A long, exposed helix offers a binder no deep pocket to fill. That is the problem posed by Protein SlyX from Gammaproteobacteria, where the site is a helical stretch of leucines and methionines interspersed with glutamines and charged residues. A partner must cover this narrow, oily surface while accommodating the polar groups along it.

The target sequence is: MSEERLNDLESRLAFQEIALQELSDEMASLQRLVEKQREQLALMARKLKSAQGSNIAGEHEETPPPHY

The starting design, a 93-residue minibinder, is: RRRRRRRIRRALIRILRIFLRRIRATRRIIRRGIERLEAAAEAAEEAAEGARRERRRRRLRRRARLYKRLYRRAKPLLERVEYLIRIIELLLR

Modelled complex:
């Protein structure tokens, strides 16, 4: 490996370090965002299940006697 | 009436589609970061193997270790995001 190749790799690493430091700083925020998204999805899934009006196995079982 | 339940269901489906777009954007950010971490760790290891001076080798190996540590944090986060996407896609089927 030539010294020119080593200098090129180190220059590219120095440039990448700025972007990688930004990712490191954002990692905690991304983790919090994903957890918030998980919580919101869980809440919406429960609401969607309620809006469908079904216990999954029992919608036909609820029909007799159908009160609506 | 069941008309109210259909309206709520349609609204929730619209909101889920917005969430899916947002979560896919989050996945893209994390994937791009992982690709950069992989490339940077590989480049640092290659440069360390080729360097003749011990101080330069030590510096490059330290960089590679830092990038690998960040990679180990990012990979499980990507897996969580991919799981959320699969759940939303199933709910929208």
């Amino acid at each position: 490996m030539s010294e020119e190749r080593l200098n090129d790799l180190e220059s590219r690493l120095a440039f990448q370090e700025i972007a990688l430091q930004e990712l490191s700083d954002e990692m905690a925020s991304l983790q919090r965002l994903v957890e918030k998204q998980r919580e919101q999805l869980a809440l919406m899934a429960r609401k969607l299940k309620s809006a469908q009006g079904s216990n999954i196995a029992g919608e036909h079982e609820e029909t007799p006697p159908p009160h609506y | 009436r069941r008309r109210r339940r259909r309206r709520i269901r349609r609204a929730l489906i619209r909101i889920l589609r917005i969430f899916l777009r947002r979560i896919r954007a989050t996945r893209r950010i994390i994937r791009r970061g992982i690709e950069r971490l992989e490339a940077a760790a590989e480049a640092a290891e290659e440069a360390a193997e080729g360097a003749r001076r011990e101080r330069r080798r030590r510096r490059l190996r330290r960089r590679a270790r830092l990038y690998k540590r960040l990679y180990r944090r990012a990979k499980p986060l990507l897996e969580r995001v991919e799981y959320l996407i699969r759940i939303i896609e199933l709910l929208l089927r």

None of the binders described here has been made or assayed, so all structures and effects on binding are predictions.

The binder lays two helices along the target, together reaching from the target's Met1 to Gln52. Each mutant is built from the best design so far, initially the starting design, and is compared with it. Mutation labels always refer to the binder.

I87V is predicted to be neutral. The binder's Ile87, in the second helix, rests against the target's Leu41, and valine keeps that contact despite being one carbon smaller. The extra carbon appears to add little, and the starting design is retained.

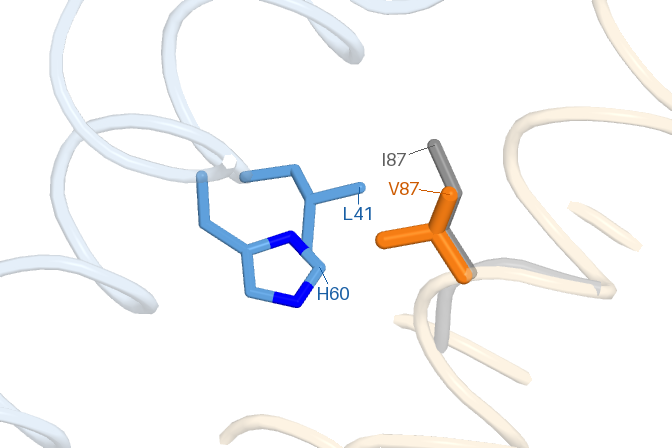
I87V beside the target's Leu41 and His60, with the old side chain in gray, the new one in orange and target residues in blue. The close-ups each come from a single predicted structure, whose polar contacts are dashed; only those that persist from model to model count as bonds in the text.

With R9Y, E46P and A47G together, predicted affinity decreases, and the mutant is set aside. All three lie in the first helix, where Arg9 meets the target's Leu48 and Gln52, Glu46 forms a salt bridge with the target's Arg5, and Glu46 and Ala47 both touch its Leu9. The mutant cannot be placed reliably on the target. Proline and glycine both tend to destabilize helices, a plausible cause, although the tyrosine may also contribute.

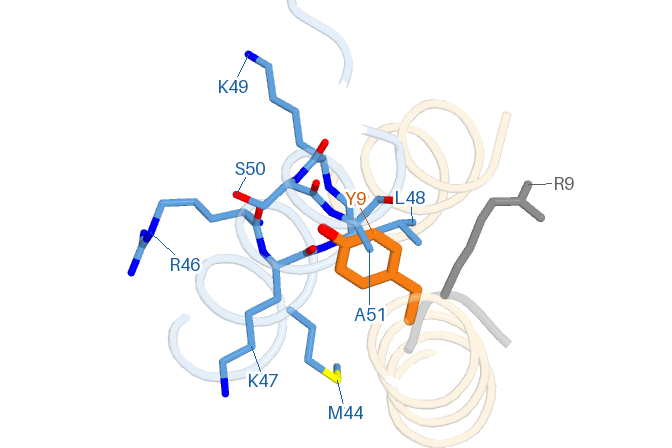
R9Y superimposed on the earlier design's pose, near target residues including Lys47, Leu48 and Ala51.

The combination R9I, F19P and A40G is predicted to be strongly deleterious and is discarded. In the first helix, it replaces Arg9, removes the Phe19 ring from the target's Gln40 and Met44, and deletes a methyl group that grazes the target's Leu13 and Leu20. No dependable binding mode emerges. Lost hydrophobic surface and a proline in mid-helix could each be responsible.

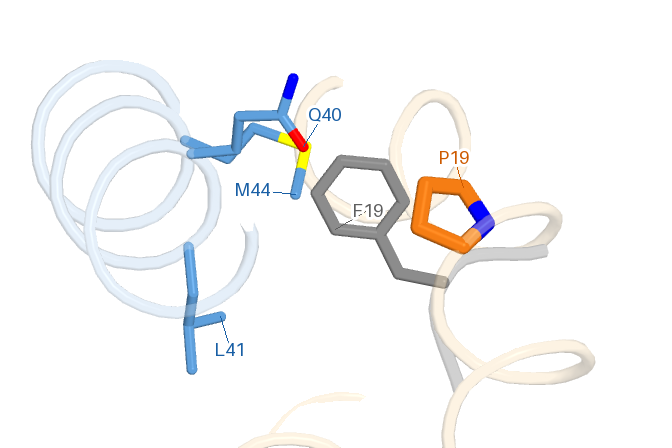
F19P overlaid on the earlier design's pose, with the target's Gln40, Leu41 and Met44.

R4L leaves predicted binding unchanged. Neither arginine nor leucine at this early position in the first helix makes a lasting contact with the target, so the added hydrophobic surface presumably has nothing to cover. Arg4 stays.

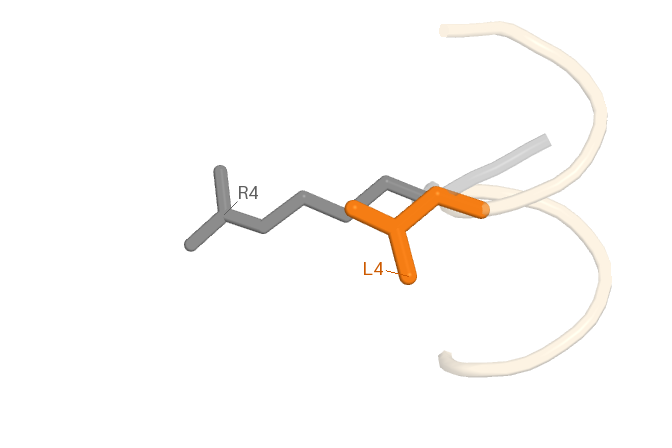
R4L, with no target residue near enough to be shown.

L37I, L77M and L91I are jointly predicted to be neutral and are not adopted. In the first helix, Ile37 touches the target's Leu20 and Leu23 just as leucine does. In the second, Met77 keeps the target's Leu30 and Gln31 but trades Val34 for Met27, while Ile91 only brushes Leu48, where leucine engages both Ala45 and Leu48. The binder's Arg63 also gains contact with the target's Leu13. Small gains and losses may cancel among these similarly sized side chains.

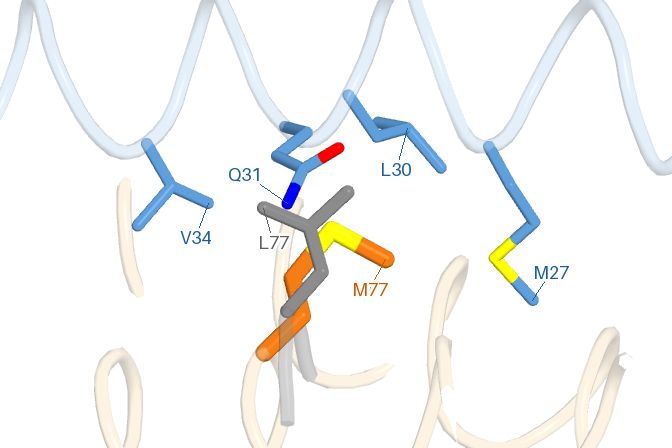
L77M among the target's Met27, Leu30, Gln31 and Val34.

When T26V, A40Q and L91K are combined, predicted binding is greatly reduced, and the mutant is dropped. The binder's Thr26 lies loosely along the target from Leu30 to Gln37, and Ala40 also makes only slight contact, whereas Leu91 sits against the target's Ala45 and Leu48. A charged lysine would suit that nonpolar patch poorly, but the modelled complex is too uncertain to single it out.

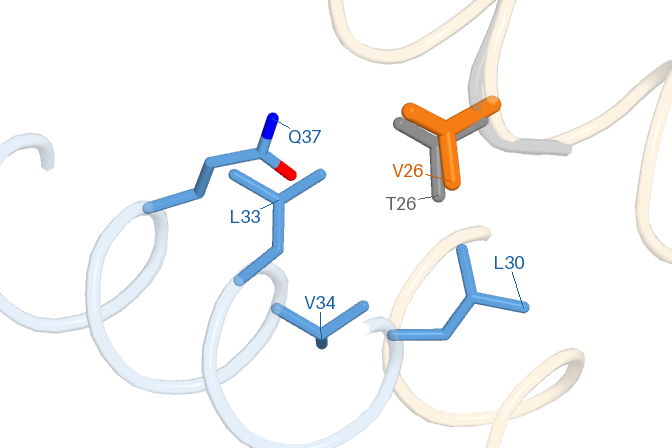
T26V placed on the earlier design's pose, beside the target's Leu30, Leu33, Val34 and Gln37.

For L77W, predicted affinity decreases sharply, so leucine is kept. The binder's Leu77 fits among the target's Leu30, Gln31 and Val34, and with tryptophan there no convincing complex is obtained. Since flexible methionine is tolerated in an earlier combination, the likely problem is the size and rigidity of the indole ring.

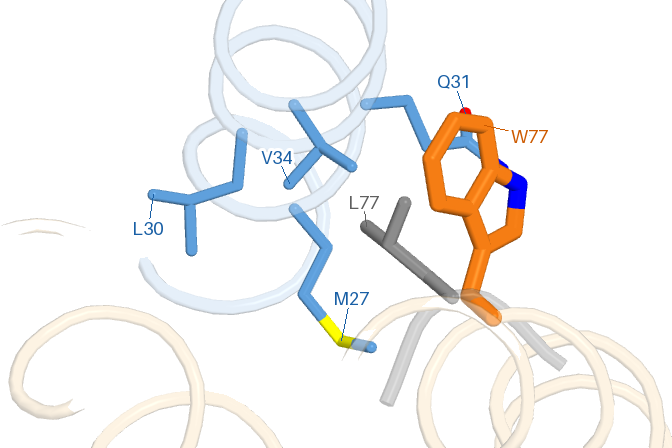
L77W with the target's Met27, Leu30, Gln31 and Val34.

R22S, I30F and Y67K together are predicted to be highly deleterious and are not carried forward. In the first helix, Arg22 and Ile30 merely skim the target's Gln37 and Leu30, respectively. Tyr67, in the second helix, hydrogen-bonds to the target's Glu17 and covers Leu20. Lysine might pair with the glutamate but lacks a ring to cover the leucine, and phenylalanine at position 30 might crowd the interface. With the mutant's placement uncertain, both explanations remain conjecture.

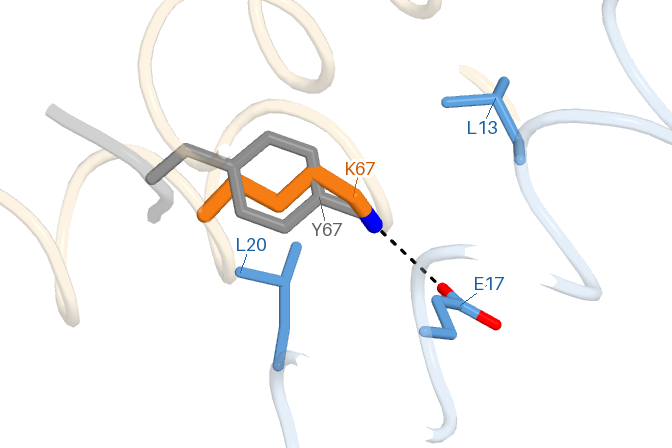
Y67K near the target's Leu13, Glu17 and Leu20.

R1H has no appreciable effect on predicted affinity. This residue is at the binder's free N-terminus, and neither side chain holds a contact with the target. The starting design remains the best design so far.

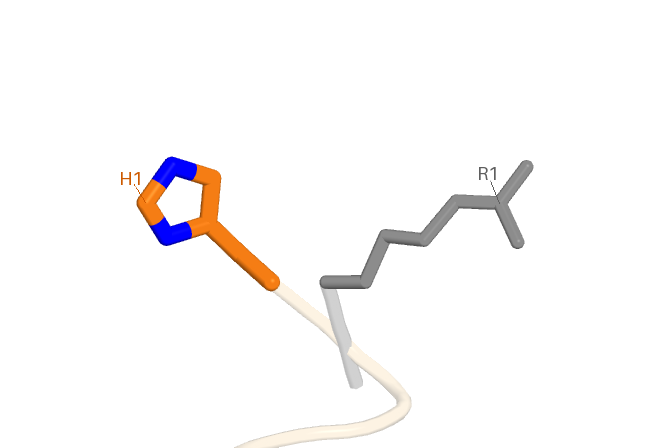
R1H, with no target residue within drawing range.

With R5K, I23L and I87M, predicted binding is essentially unchanged, and none is retained. The binder's Arg5 rests on the target's Ala51, whereas lysine only grazes that region. Leu23 and Met87 of the binder preserve contacts with the target's Gln37 and Leu41, respectively, and the binder's Tyr83 picks up the target's Pro65. These positions seem to accept substitutes of similar chemistry.

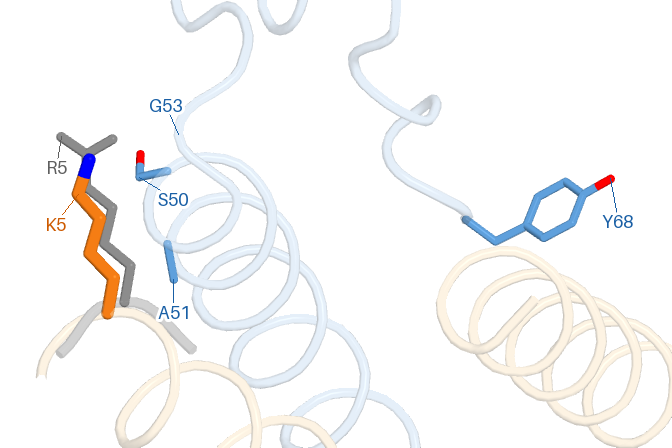
R5K beside the target's Ser50, Ala51, Gly53 and Tyr68.

Predicted affinity decreases steeply with F19D, R36Y and E46Q, which are discarded. In the first helix, aspartate replaces the ring next to the target's Met44, tyrosine replaces an arginine lying on the target's Ala19, and glutamine removes the charge paired with the target's Arg5. The mutant finds no well-defined position. Burying a carboxylate beside methionine would be costly, though the other mutations may share the blame.

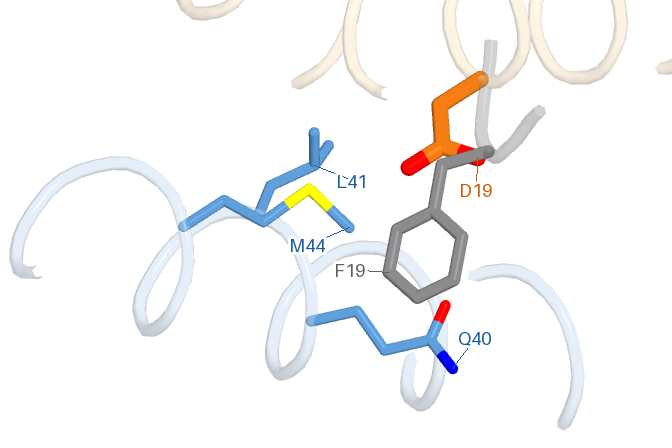
F19D with the target's Gln40, Leu41 and Met44.

A43L, A44K and L84I reduce predicted binding and are left behind. The binder's Leu43 extends alanine's contact with the target's Leu13 to Arg12 and Gln16, but Lys44 loses even a light touch on Leu13. In the second helix, Ile84 keeps the target's Arg38 while giving up Gln37 and Leu41. Elsewhere, the binder's Glu46 gains a salt bridge to the target's Arg12, and its Arg56 loses polar links to Glu3 and Asn7. The losses apparently outweigh the gains.

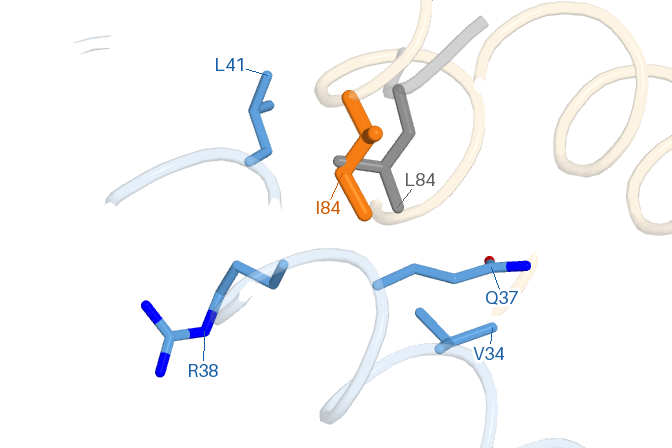
L84I among the target's Val34, Gln37, Arg38 and Leu41.

R1H, I29R and A44L together are predicted to be beneficial, and this mutant becomes the best design so far. In the first helix, Ile29 only brushes the target's Leu30, whereas arginine lies against it and forms a salt bridge with the target's Glu26. Leu44 makes fuller contact with the target's Leu13 than alanine does. The binder's Thr26, Ile30 and Arg36 also gain contacts, although its Leu37 loses the target's Leu20 and its Glu46 loses Arg5 and Leu9. His1 still makes no steady contact and is neutral alone, so the gain probably comes from position 29, position 44 or both.

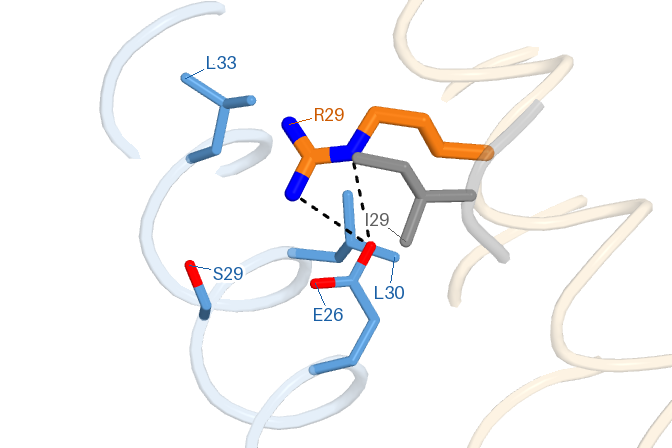
I29R near the target's Glu26, Ser29, Leu30 and Leu33.

F19W is predicted to be strongly deleterious, and phenylalanine stays. In the best design so far, the binder's Phe19 touches the target's Gln37, Gln40, Leu41 and Met44. Tryptophan keeps all but Gln37. The binder's Leu12 shifts from the target's Lys47 to Met44, Ile15 gains Met44, and Leu91 loses Leu48. The larger ring may disturb how both helices sit, but these modest changes do not fully explain so large an effect.

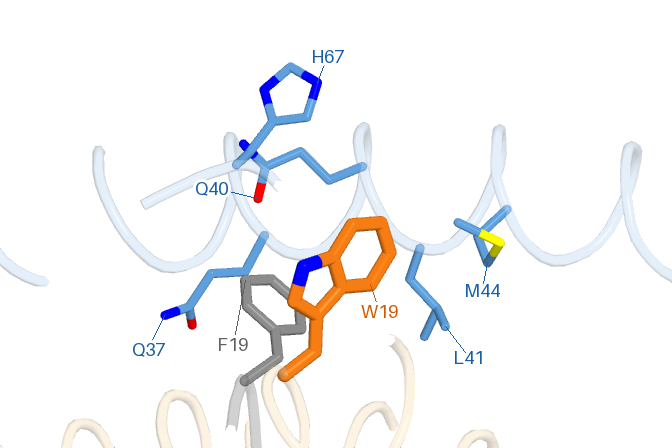
F19W with the target's Gln37, Gln40, Leu41, Met44 and His67.

With A40H, predicted affinity increases, and the mutation is carried forward. Alanine at this first-helix position has no stable contact in the best design so far, whereas histidine hydrogen-bonds to the target's Gln16. That bond is the likely source of the gain, which comes despite the binder's Arg63 losing contact with the target's Glu17. Glutamine at position 40, which can also hydrogen-bond, appears only alongside other mutations, so its own effect is unknown.

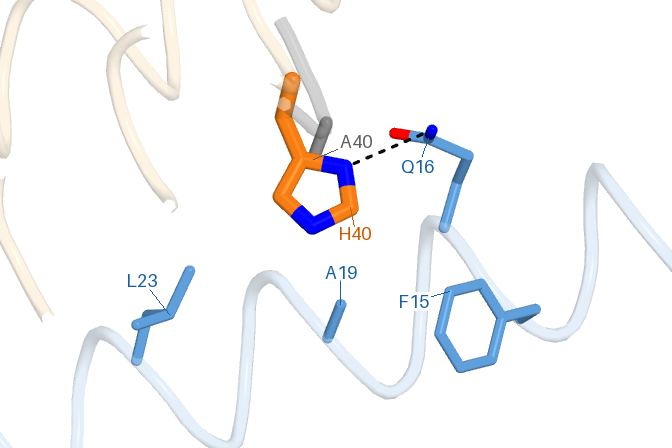
A40H beside the target's Phe15, Gln16, Ala19 and Leu23.

Predicted binding is improved by F19L, G33V and R56E, and all three are kept. The binder's Leu19 retains the target's Gln40 and Leu41 but releases Gln37 and Met44, while its Ile15 gains contact with Met44. Further along the first helix, Gly33 hardly reaches the target, whereas valine meets Leu23, Glu26 and Met27, plausibly filling a gap. In the second helix, Arg56 has no steady partner by this stage, and glutamate lies against the target's Met1 and Leu9. The gain cannot be assigned to one mutation, and it comes despite the binder's Arg5 losing a hydrogen bond to the target's Asn55 and its Arg52 approaching the like-charged Arg5 of the target.

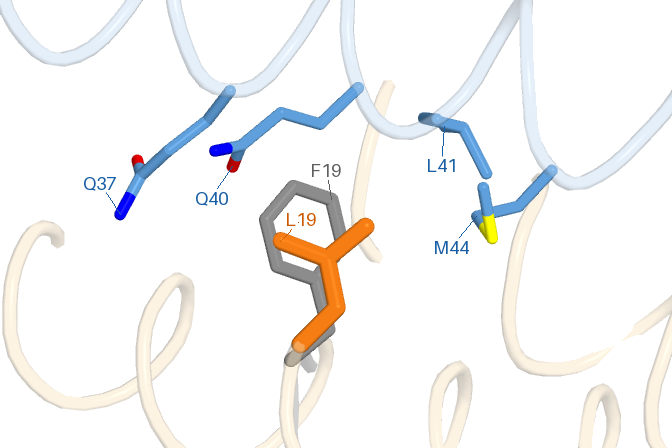
F19L with the target's Gln37, Gln40, Leu41 and Met44.

This mutant is the best design overall, carrying R1H, F19L, I29R, G33V, A40H, A44L and R56E. Its predicted binding is greatly improved over the starting design, and its interface is modelled with confidence.

The final sequence is: HRRRRRRIRRALIRILRILLRRIRATRRRIRRVIERLEAHAEALEEAAEGARRERERRRLRRRARLYKRLYRRAKPLLERVEYLIRIIELLLR

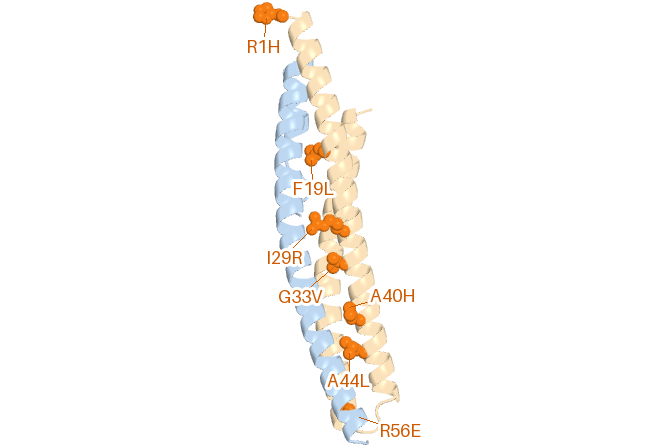
The final complex, with the target in pale blue, the binder in pale orange and side chains that differ from the starting design as orange spheres.

The predictions favor a binder that covers the target's hydrophobic stripe with medium-sized nonpolar side chains from two helices. Binder positions 12, 15, 16, 19, 84, 87, 88 and 91 cover the stretch around the target's Leu41, Met44 and Leu48. Positions 30, 33, 37, 70, 77 and 81 cover its Leu23, Met27, Leu30 and Val34. Leucine suits positions 19 and 77 and valine suits 33, while leucine at 44 and tyrosine at 67 lie near the target's Gln16. Position 87 tolerates several nonpolar residues, and positions 1 and 4 seem to matter little.

Polar side chains are favored where they have a partner, as the binder's His40 does in the target's Gln16, Arg29 in Glu26, Arg59 in Glu10 and Arg80 in Glu35. Of these, only His40 has its predicted benefit shown in isolation. The clearest thing to avoid is tryptophan at position 19 or 77. Combined mutants also argue, less directly, against proline or glycine substitutions in the first helix and against charged replacements at positions 19, 44, 67 and 91.